A nanobody against a Bacillota DUF4176 protein

The target is a DUF4176 domain-containing protein from Bacillota, and the sequence used here may be a single domain of it. The binding site consists mostly of β-strands and neighboring loops, with a mix of charged, aromatic and aliphatic side chains.

Target sequence: MDKYLPIGSVVLLKNGTKRVMIYGRKQIHIETGKEWDYLACLYPEGNINEEFMYLFNHDQIDKVYYLGYRDDEEVKFVEENLK

Starting nanobody (VHH): QVQLQESGGGLVQPGSSLRLSCAASGFTFGFHDMHWVRQAPGKGPEWVSIIDPNSSFINYATSVKGRFSISRDNPSKTLYLQMNSLRPEDSAVYYCARDLYDEGLGSFNETGFEYRGQGTQVTVSS

A model of the two together, with the target as the first chain:
């Protein structure tokens, strides 16, 4: 799967045992300025609070359990803002 | 078990240079982003610098940019901070820190980084 997966995608990361759901893409960590491909919360718990926010890059994804919703609006957003 | 040991601090005059070292053990050093954080008396921690595993992403707090240089030597599991043109406001305990890696997820936590050593004191006399 090519970068970027749609928001709502559920994935398992390399070396991980807990699935996460993507809800942010091309995220910049404000304090350090480091850019990450994805921001995710725990699956199935969702966005519990600020302590459970996870950053990773595309090459860390091991398996995609669910590909998020993709329509013309999502495709256009990706082409115009993330690529 | 993650262990970080800082060294190289001291009492110096303004304009001096110091080189801090951080010896790391108990984790795969070359896998993690590494940071320097400092804490002056009566203040909260202040992030200073980041370096990624391959030294391809490096950044600094605006207060030290142009004066400080972070580096790492992965074979020796050592992190460095070269501090030039030191000022009294740089006086602090300096800590090296590893990113917050969640082993259960195989992912890095956005909320911060963690320091494990006692730090090394840098004092720049006015």
């Amino acid at each position: 799967m090519d970068k970027y997966l749609p928001i709502g995608s559920v994935v398992l990361l390399k070396n991980g045992t807990k699935r996460v759901m993507i809800y942010g893409r091309k995220q910049i960590h404000i304090e350090t300025g480091k850019e990450w491909d994805y921001l995710a919360c725990l699956y199935p718990e969702g966005n519990i609070n600020e302590e459970f926010m996870y950053l990773f890059n595309h090459d860390q994804i091991d398996k995609v359990y669910y590909l998020g919703y993709r329509d013309d609006e999502e495709v256009k957003f990706v082409e115009e803002n993330l690529k | 078990q993650v262990q970080l040991q800082e060294s190289g601090g001291g009492l110096v005059q303004p304009g001096s240079s110091l080189r801090l070292s951080c010896a790391a053990s108990g984790f795969t050093f070359g896998f993690h982003d590494m940071h320097w954080v400092r804490q002056a008396p009566g203040k909260g921690p202040e992030w200073v610098s980041i370096i990624d595993p391959n030294s391809s992403f490096i950044n600094y707090a605006t207060s030290v940019k142009g004066r400080f240089s972070i580096s790492r030597d992965n074979p020796s599991k050592t992190l460095y901070l070269q501090m030039n043109s030191l000022r009294p406001e740089d006086s602090a305990v300096y800590y090296c820190a590893r990113d917050l890696y969640d082993e259960g997820l195989g992912s890095f936590n956005e909320t911060g980084f963690e320091y494990r050593g006692q730090g090394t004191q840098v004092t720049v006399s006015s």

Nothing here is measured: the structures are predictions, and every binding outcome is inferred from them. Residues are numbered sequentially along each chain, not by an antibody scheme. Each trial makes one change to the working design, the best so far, and is compared with it.

1. D33N. The binder's Asp33, in CDR1, forms a salt bridge with target Lys34. Predicted binding is reduced, and the change is dropped. The variant cannot be placed reliably on the target, probably because the amide keeps the shape of aspartate but lacks its charge.

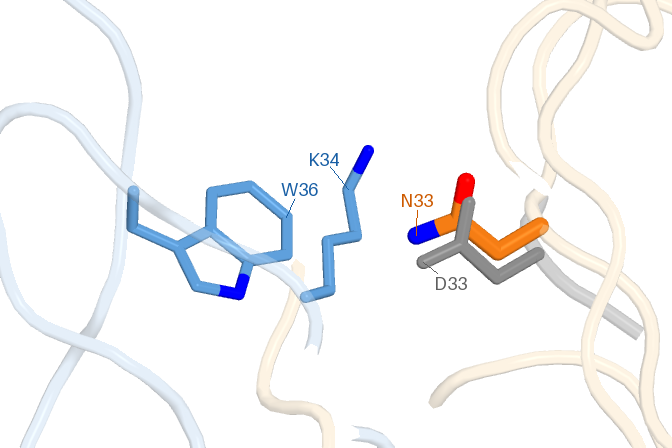
D33N beside target Lys34 and Trp36, with the old side chain gray, the new one orange and target residues blue. Each close-up shows one of several predicted models, with close polar atoms joined by dashes; the discussion ignores those that don't recur across predictions.

2. S107M. In CDR3, Ser107 hydrogen-bonds to the backbone of target Leu55. The change is predicted to be tolerated, without a gain, so serine stays. Methionine lies against target Leu13, Val20, Tyr54 and Phe56, and this nonpolar contact may just offset the lost bond.

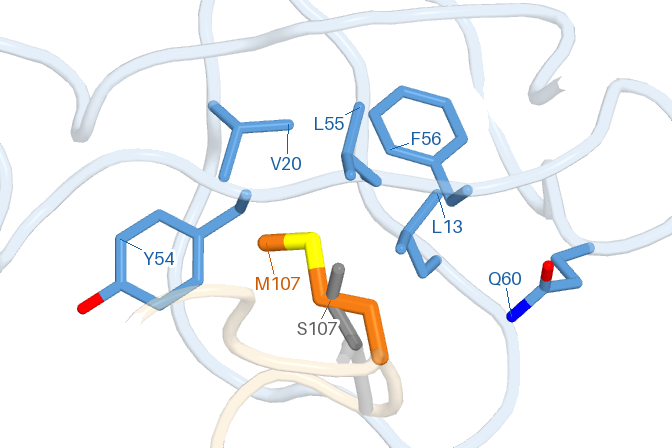
S107M among target Leu13, Val20, Tyr54, Leu55 and Phe56.

3. D33G. This removes the CDR1 side chain that pairs with target Lys34. The variant comes out behind in the prediction, and its position on the target is uncertain. With both neutral replacements falling short, the charge of Asp33 seems to matter.

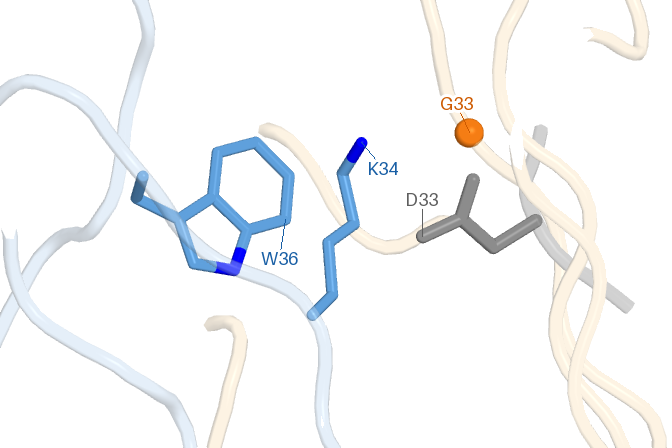
D33G with target Lys34 and Trp36.

4. N109R. Asn109 in CDR3 rests on target Tyr54 and hydrogen-bonds to the backbone of target Glu51. Computed binding goes up, and N109R enters the working design. Arginine keeps the Tyr54 contact but shows no hydrogen bond in this model. Its positive charge may suit the target's acidic Glu50–Glu51 loop, although the contacts alone do not explain the gain.

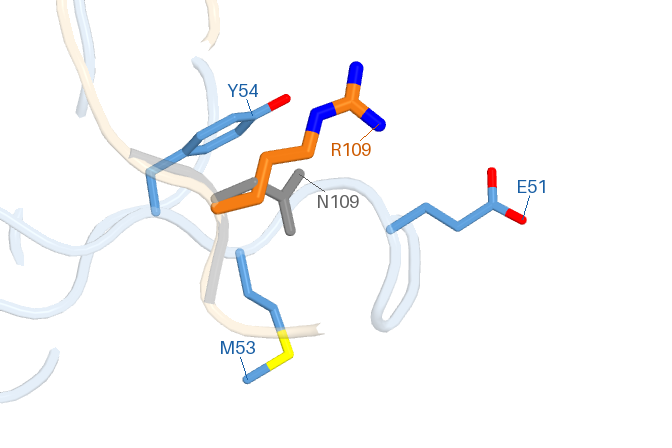
N109R near target Glu51, Met53 and Tyr54.

5. D102M. Asp102, also in CDR3, only grazes target Tyr54. The change is computed to be strongly unfavorable, and no dependable binding mode emerges. So light a contact does not account for so large a loss.

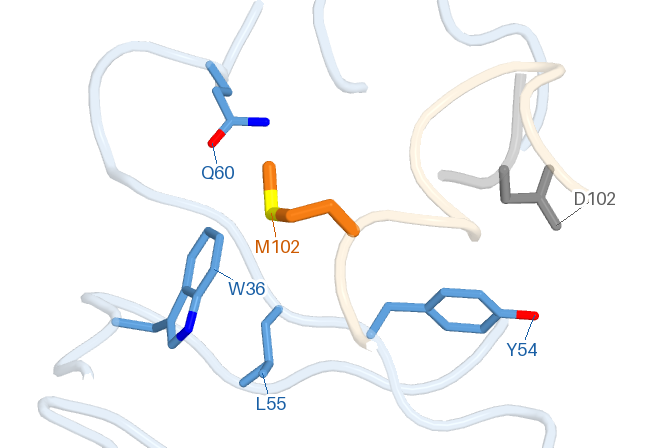
D102M overlaid on the working design's pose, with target Trp36, Tyr54, Leu55 and Gln60.

6. D102Q. The same aspartate, at the edge of target Tyr54, becomes a longer, neutral amide. Predicted binding is greatly reduced, and the arrangement of the complex is again uncertain. Polarity alone appears insufficient here.

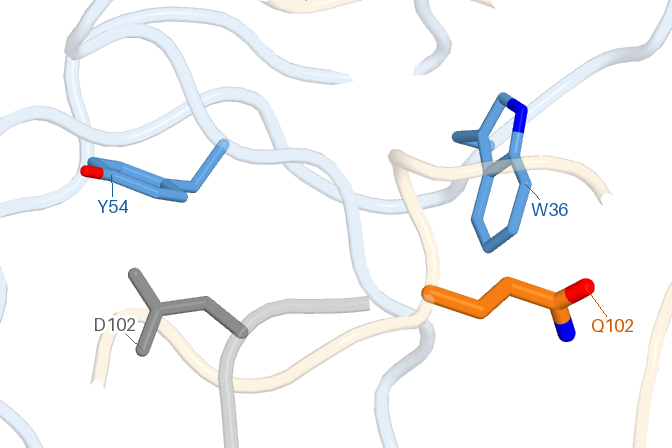
D102Q overlaid on the working design's pose, with target Trp36 and Tyr54.

7. D102N. Asparagine is the closest neutral match to the binder's aspartate beside target Tyr54. It comes out far behind in the prediction, with no convincing placement. Since size is nearly unchanged, the carboxylate itself is the likely requirement.

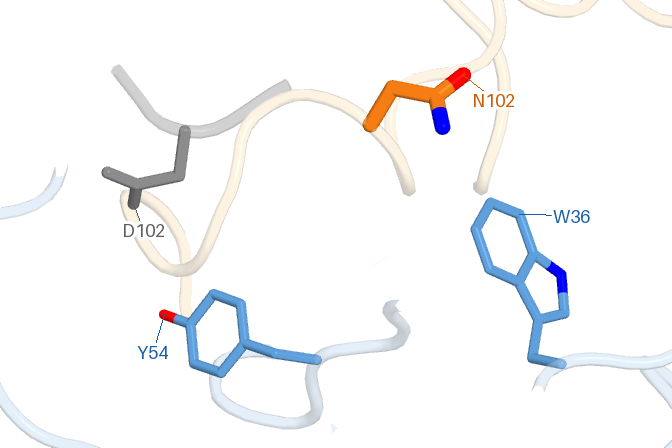
Target Trp36 and Tyr54 with D102N superimposed on the working design's pose.

8. D102G. Glycine removes the side chain that brushes target Tyr54. Computed binding goes down sharply, and the model settles on no clear complex. Asp102 stays. Its carboxylate may help shape CDR3 or balance nearby charge, which would fit all four replacements, but the contacts do not establish this.

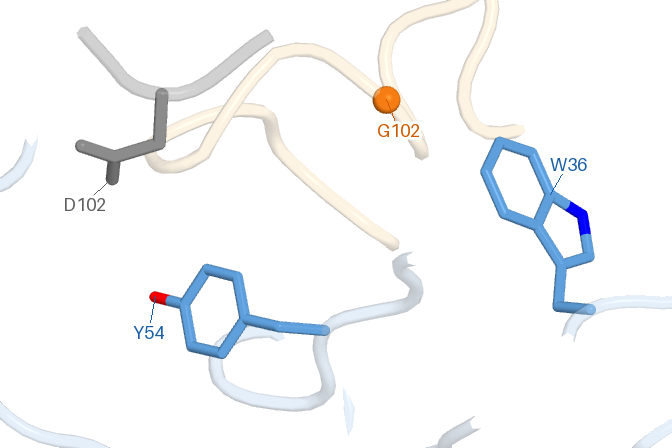
D102G laid onto the working design's pose near target Trp36 and Tyr54.

9. T111H. Thr111 in CDR3 makes marginal contact with target Glu50. Predicted binding is essentially unchanged, and threonine is retained. Histidine leans more fully on Glu50, but extra contact with this loop residue apparently adds little.

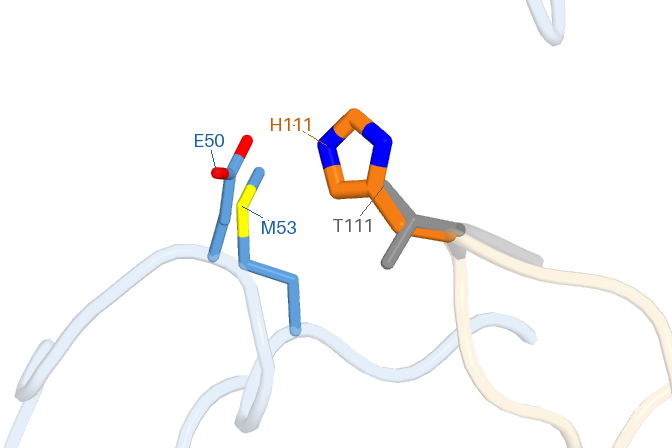
T111H beside target Glu50 and Met53.

10. L105Q. Leu105 in CDR3 sits against target Lys18, Leu42 and Tyr54. The change is predicted to be damaging and is not kept. Glutamine reaches the same residues, but binder Ser107 loses its hydrogen bond to target Leu55. A polar amide is probably a poorer match for this largely nonpolar patch and may disturb the adjoining stretch of loop.

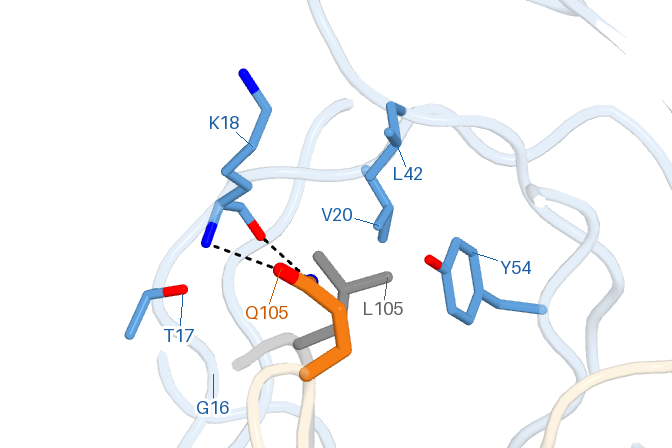
L105Q among target Lys18, Val20, Leu42 and Tyr54.

11. E103Q. Glu103 in CDR3 has only a glancing contact with target Asn15. Its neutral counterpart is computed to be highly unfavorable and yields no trustworthy pose, so glutamate stays. The near-identical shapes point to a role for the charge, though no direct contact explains it.

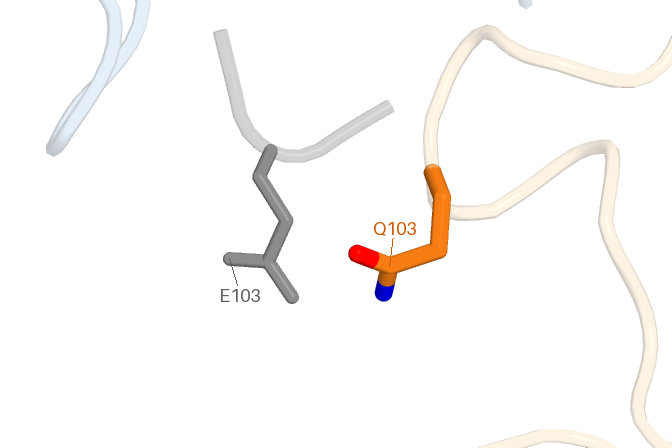
E103Q overlaid on the working design's pose, with no target residue close enough to draw.

12. S107E. In the working design, Ser107 touches target Tyr54 as well as bonding to the backbone of target Leu55. Computed binding goes down. Glutamate finds no stable partner, binder Leu105 loses contact with target Leu42, and binder Glu110 loses both its backbone bond and its packing with target Met53. A charge beside this hydrophobic surface plausibly pushes the loop out of position.

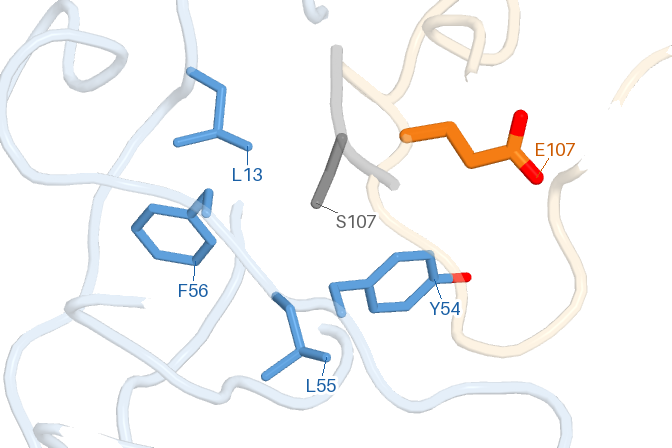
S107E near target Leu13, Tyr54, Leu55 and Phe56.

13. L100R. Leu100, early in CDR3, has no consistent contact with the target. The change is predicted to be advantageous and is carried forward alongside N109R. Arg100 forms a salt bridge with target Glu51. The likely benefit is a long, positive side chain reaching an acidic group that leucine cannot engage.

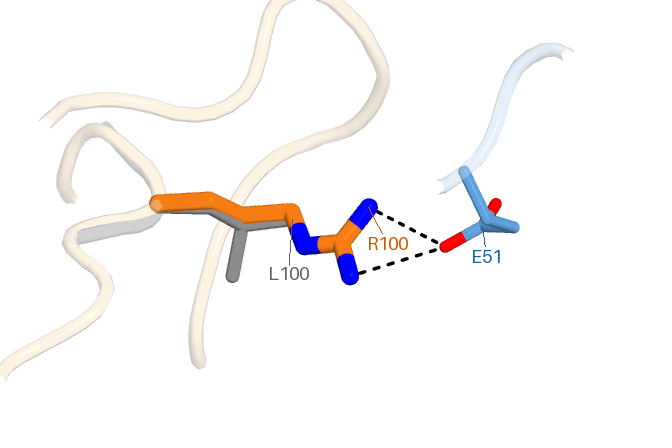
L100R with target Glu51.

14. F57S. Phe57 in CDR2 lies over target Gly33 and Lys34. The serine variant comes out far behind in the prediction and has no well-defined placement. A small hydroxyl side chain presumably cannot replace the broad surface that the ring offers to the glycine backbone and the lysine.

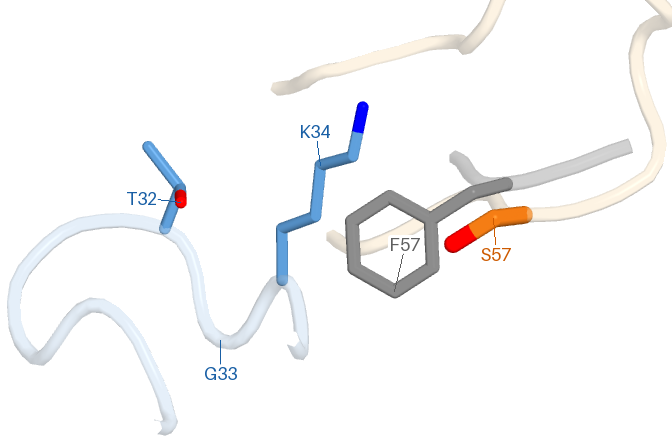
F57S beside target Thr32, Gly33 and Lys34.

15. F57L. Here the ring covering target Gly33 and Lys34 gives way to a branched aliphatic group. Predicted binding is much reduced, so Phe57 remains. Leucine still touches Lys34 but loses Gly33. Together with the serine result, this suggests that the spot needs a large, flat side chain, beyond simple hydrophobicity.

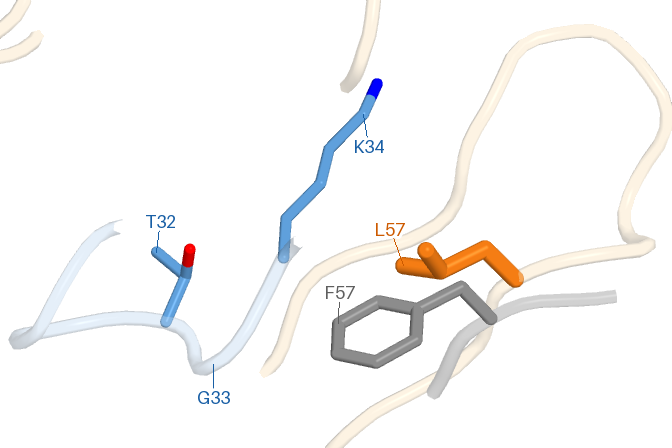
F57L with target Thr32, Gly33 and Lys34.

16. S107G. This deletes the CDR3 serine side chain, which contacts target Tyr54 and the backbone of target Leu55. Predicted binding is greatly improved, and S107G joins the working design. Glycine itself only skims target Leu13, Tyr54 and Leu55. Elsewhere, binder Asp102 gains a hydrogen bond to target Tyr54, and binder Leu105 trades target Leu42 for Val20. Because methionine is tolerated here, relief of crowding is an incomplete explanation. More likely, glycine's backbone freedom lets the loop seat better, without the charge that glutamate brings.

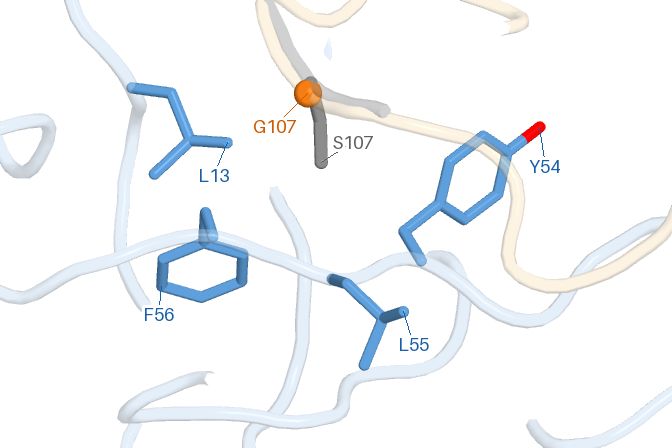
S107G among target Leu13, Tyr54, Leu55 and Phe56.

17. E110A. Glu110 in CDR3 hydrogen-bonds through its backbone to target His29 and the backbone of target Met53, and rests against both residues and target Leu55. Alanine comes out ahead in the prediction and is adopted. It preserves the backbone bonds and the packing with Met53 and Leu55, while packing with His29 is lost and binder Thr111 eases away from target Glu50. The useful contacts seem to need only the backbone and a methyl group, so removing a charge from this nonpolar setting may explain the gain.

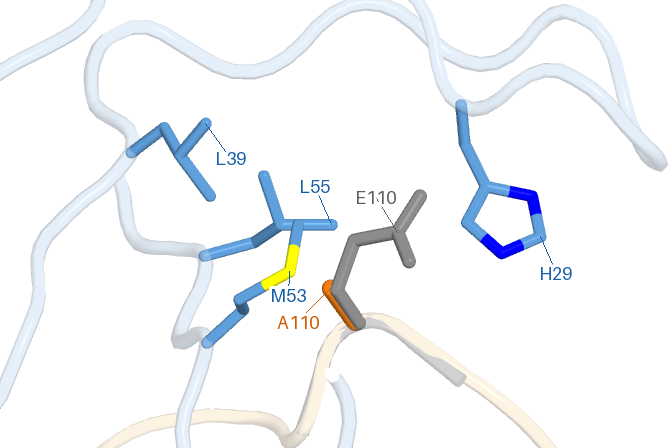
E110A with target His29, Leu39, Met53 and Leu55.

18. T111G. Binder Thr111 now touches target Glu50 and Glu51 only lightly. The change is computed to be unfavorable and is set aside. Glycine makes no lasting target contact. As histidine is tolerated in an earlier background, the position may simply need a side chain to restrain the loop.

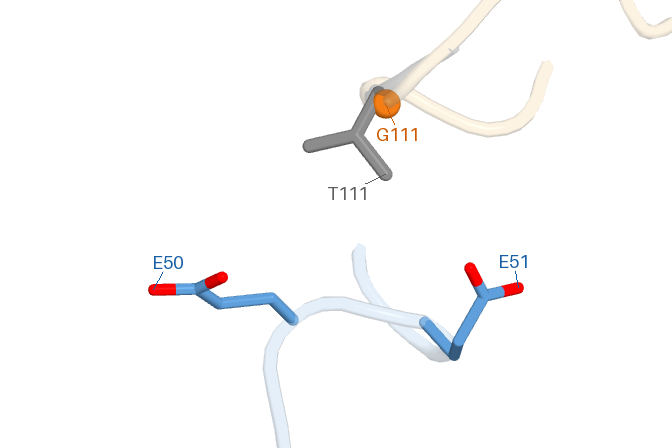
T111G near target Glu50 and Glu51.

19. F108Y. Phe108 in CDR3 rests on target Trp36 and pairs backbone to backbone with target Leu55. Computed binding stays about level, and phenylalanine is kept. Tyrosine makes the same contacts, suggesting that the ring does the work and the hydroxyl matters little.

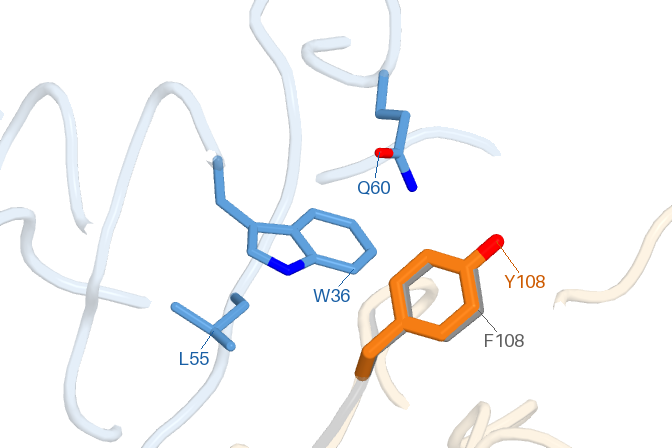
F108Y beside target Trp36, Leu55 and Gln60.

The best design overall carries L100R/S107G/N109R/E110A. It comes out far ahead of the start in the prediction, with a confidently modelled interface. In this complex, binder Arg109 joins Arg100 in forming a salt bridge with target Glu51, and also hydrogen-bonds to that glutamate's backbone.

Final sequence: QVQLQESGGGLVQPGSSLRLSCAASGFTFGFHDMHWVRQAPGKGPEWVSIIDPNSSFINYATSVKGRFSISRDNPSKTLYLQMNSLRPEDSAVYYCARDRYDEGLGGFRATGFEYRGQGTQVTVSS

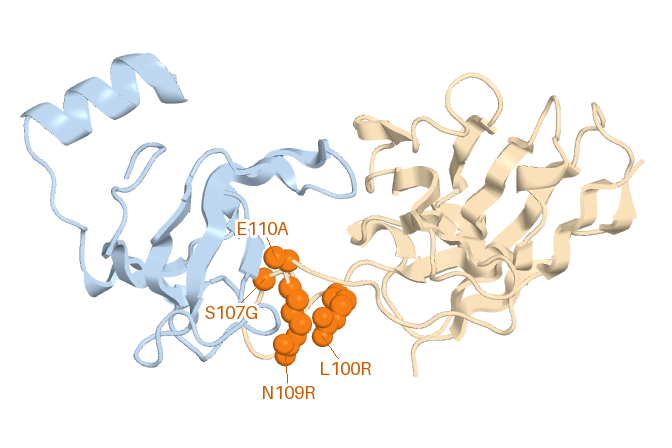
The whole final complex, with the target pale blue, the binder pale orange and the side chains that differ from the start as orange spheres.

Against this target, the predictions favor a CDR3 that makes backbone hydrogen bonds, from binder Gly104, Gly106, Phe108 and Ala110 to target Thr17, Gln60, Leu55, Met53 and His29. Along that loop they prefer nonpolar leucine at 105, flexible glycine at 107 and small, neutral alanine at 110, and accept either phenylalanine or tyrosine at 108. They also favor complementary charges: binder Asp33 opposite target Lys34, and arginines at 100 and 109 facing target Glu51. The target's Glu31–Lys34 stretch is covered by the aromatic ring of binder Phe57, together with binder Trp47, Ile50, Asn59 and Phe113, which are not varied here.

The largest predicted losses come from replacing the binder's Phe57 ring or the carboxylates of Asp102 and Glu103, even though those two acids make little target contact when tested. The predictions also argue against a neutral residue at binder position 33, a polar amide at 105, a negative charge at 107 or 110, and glycine at 111.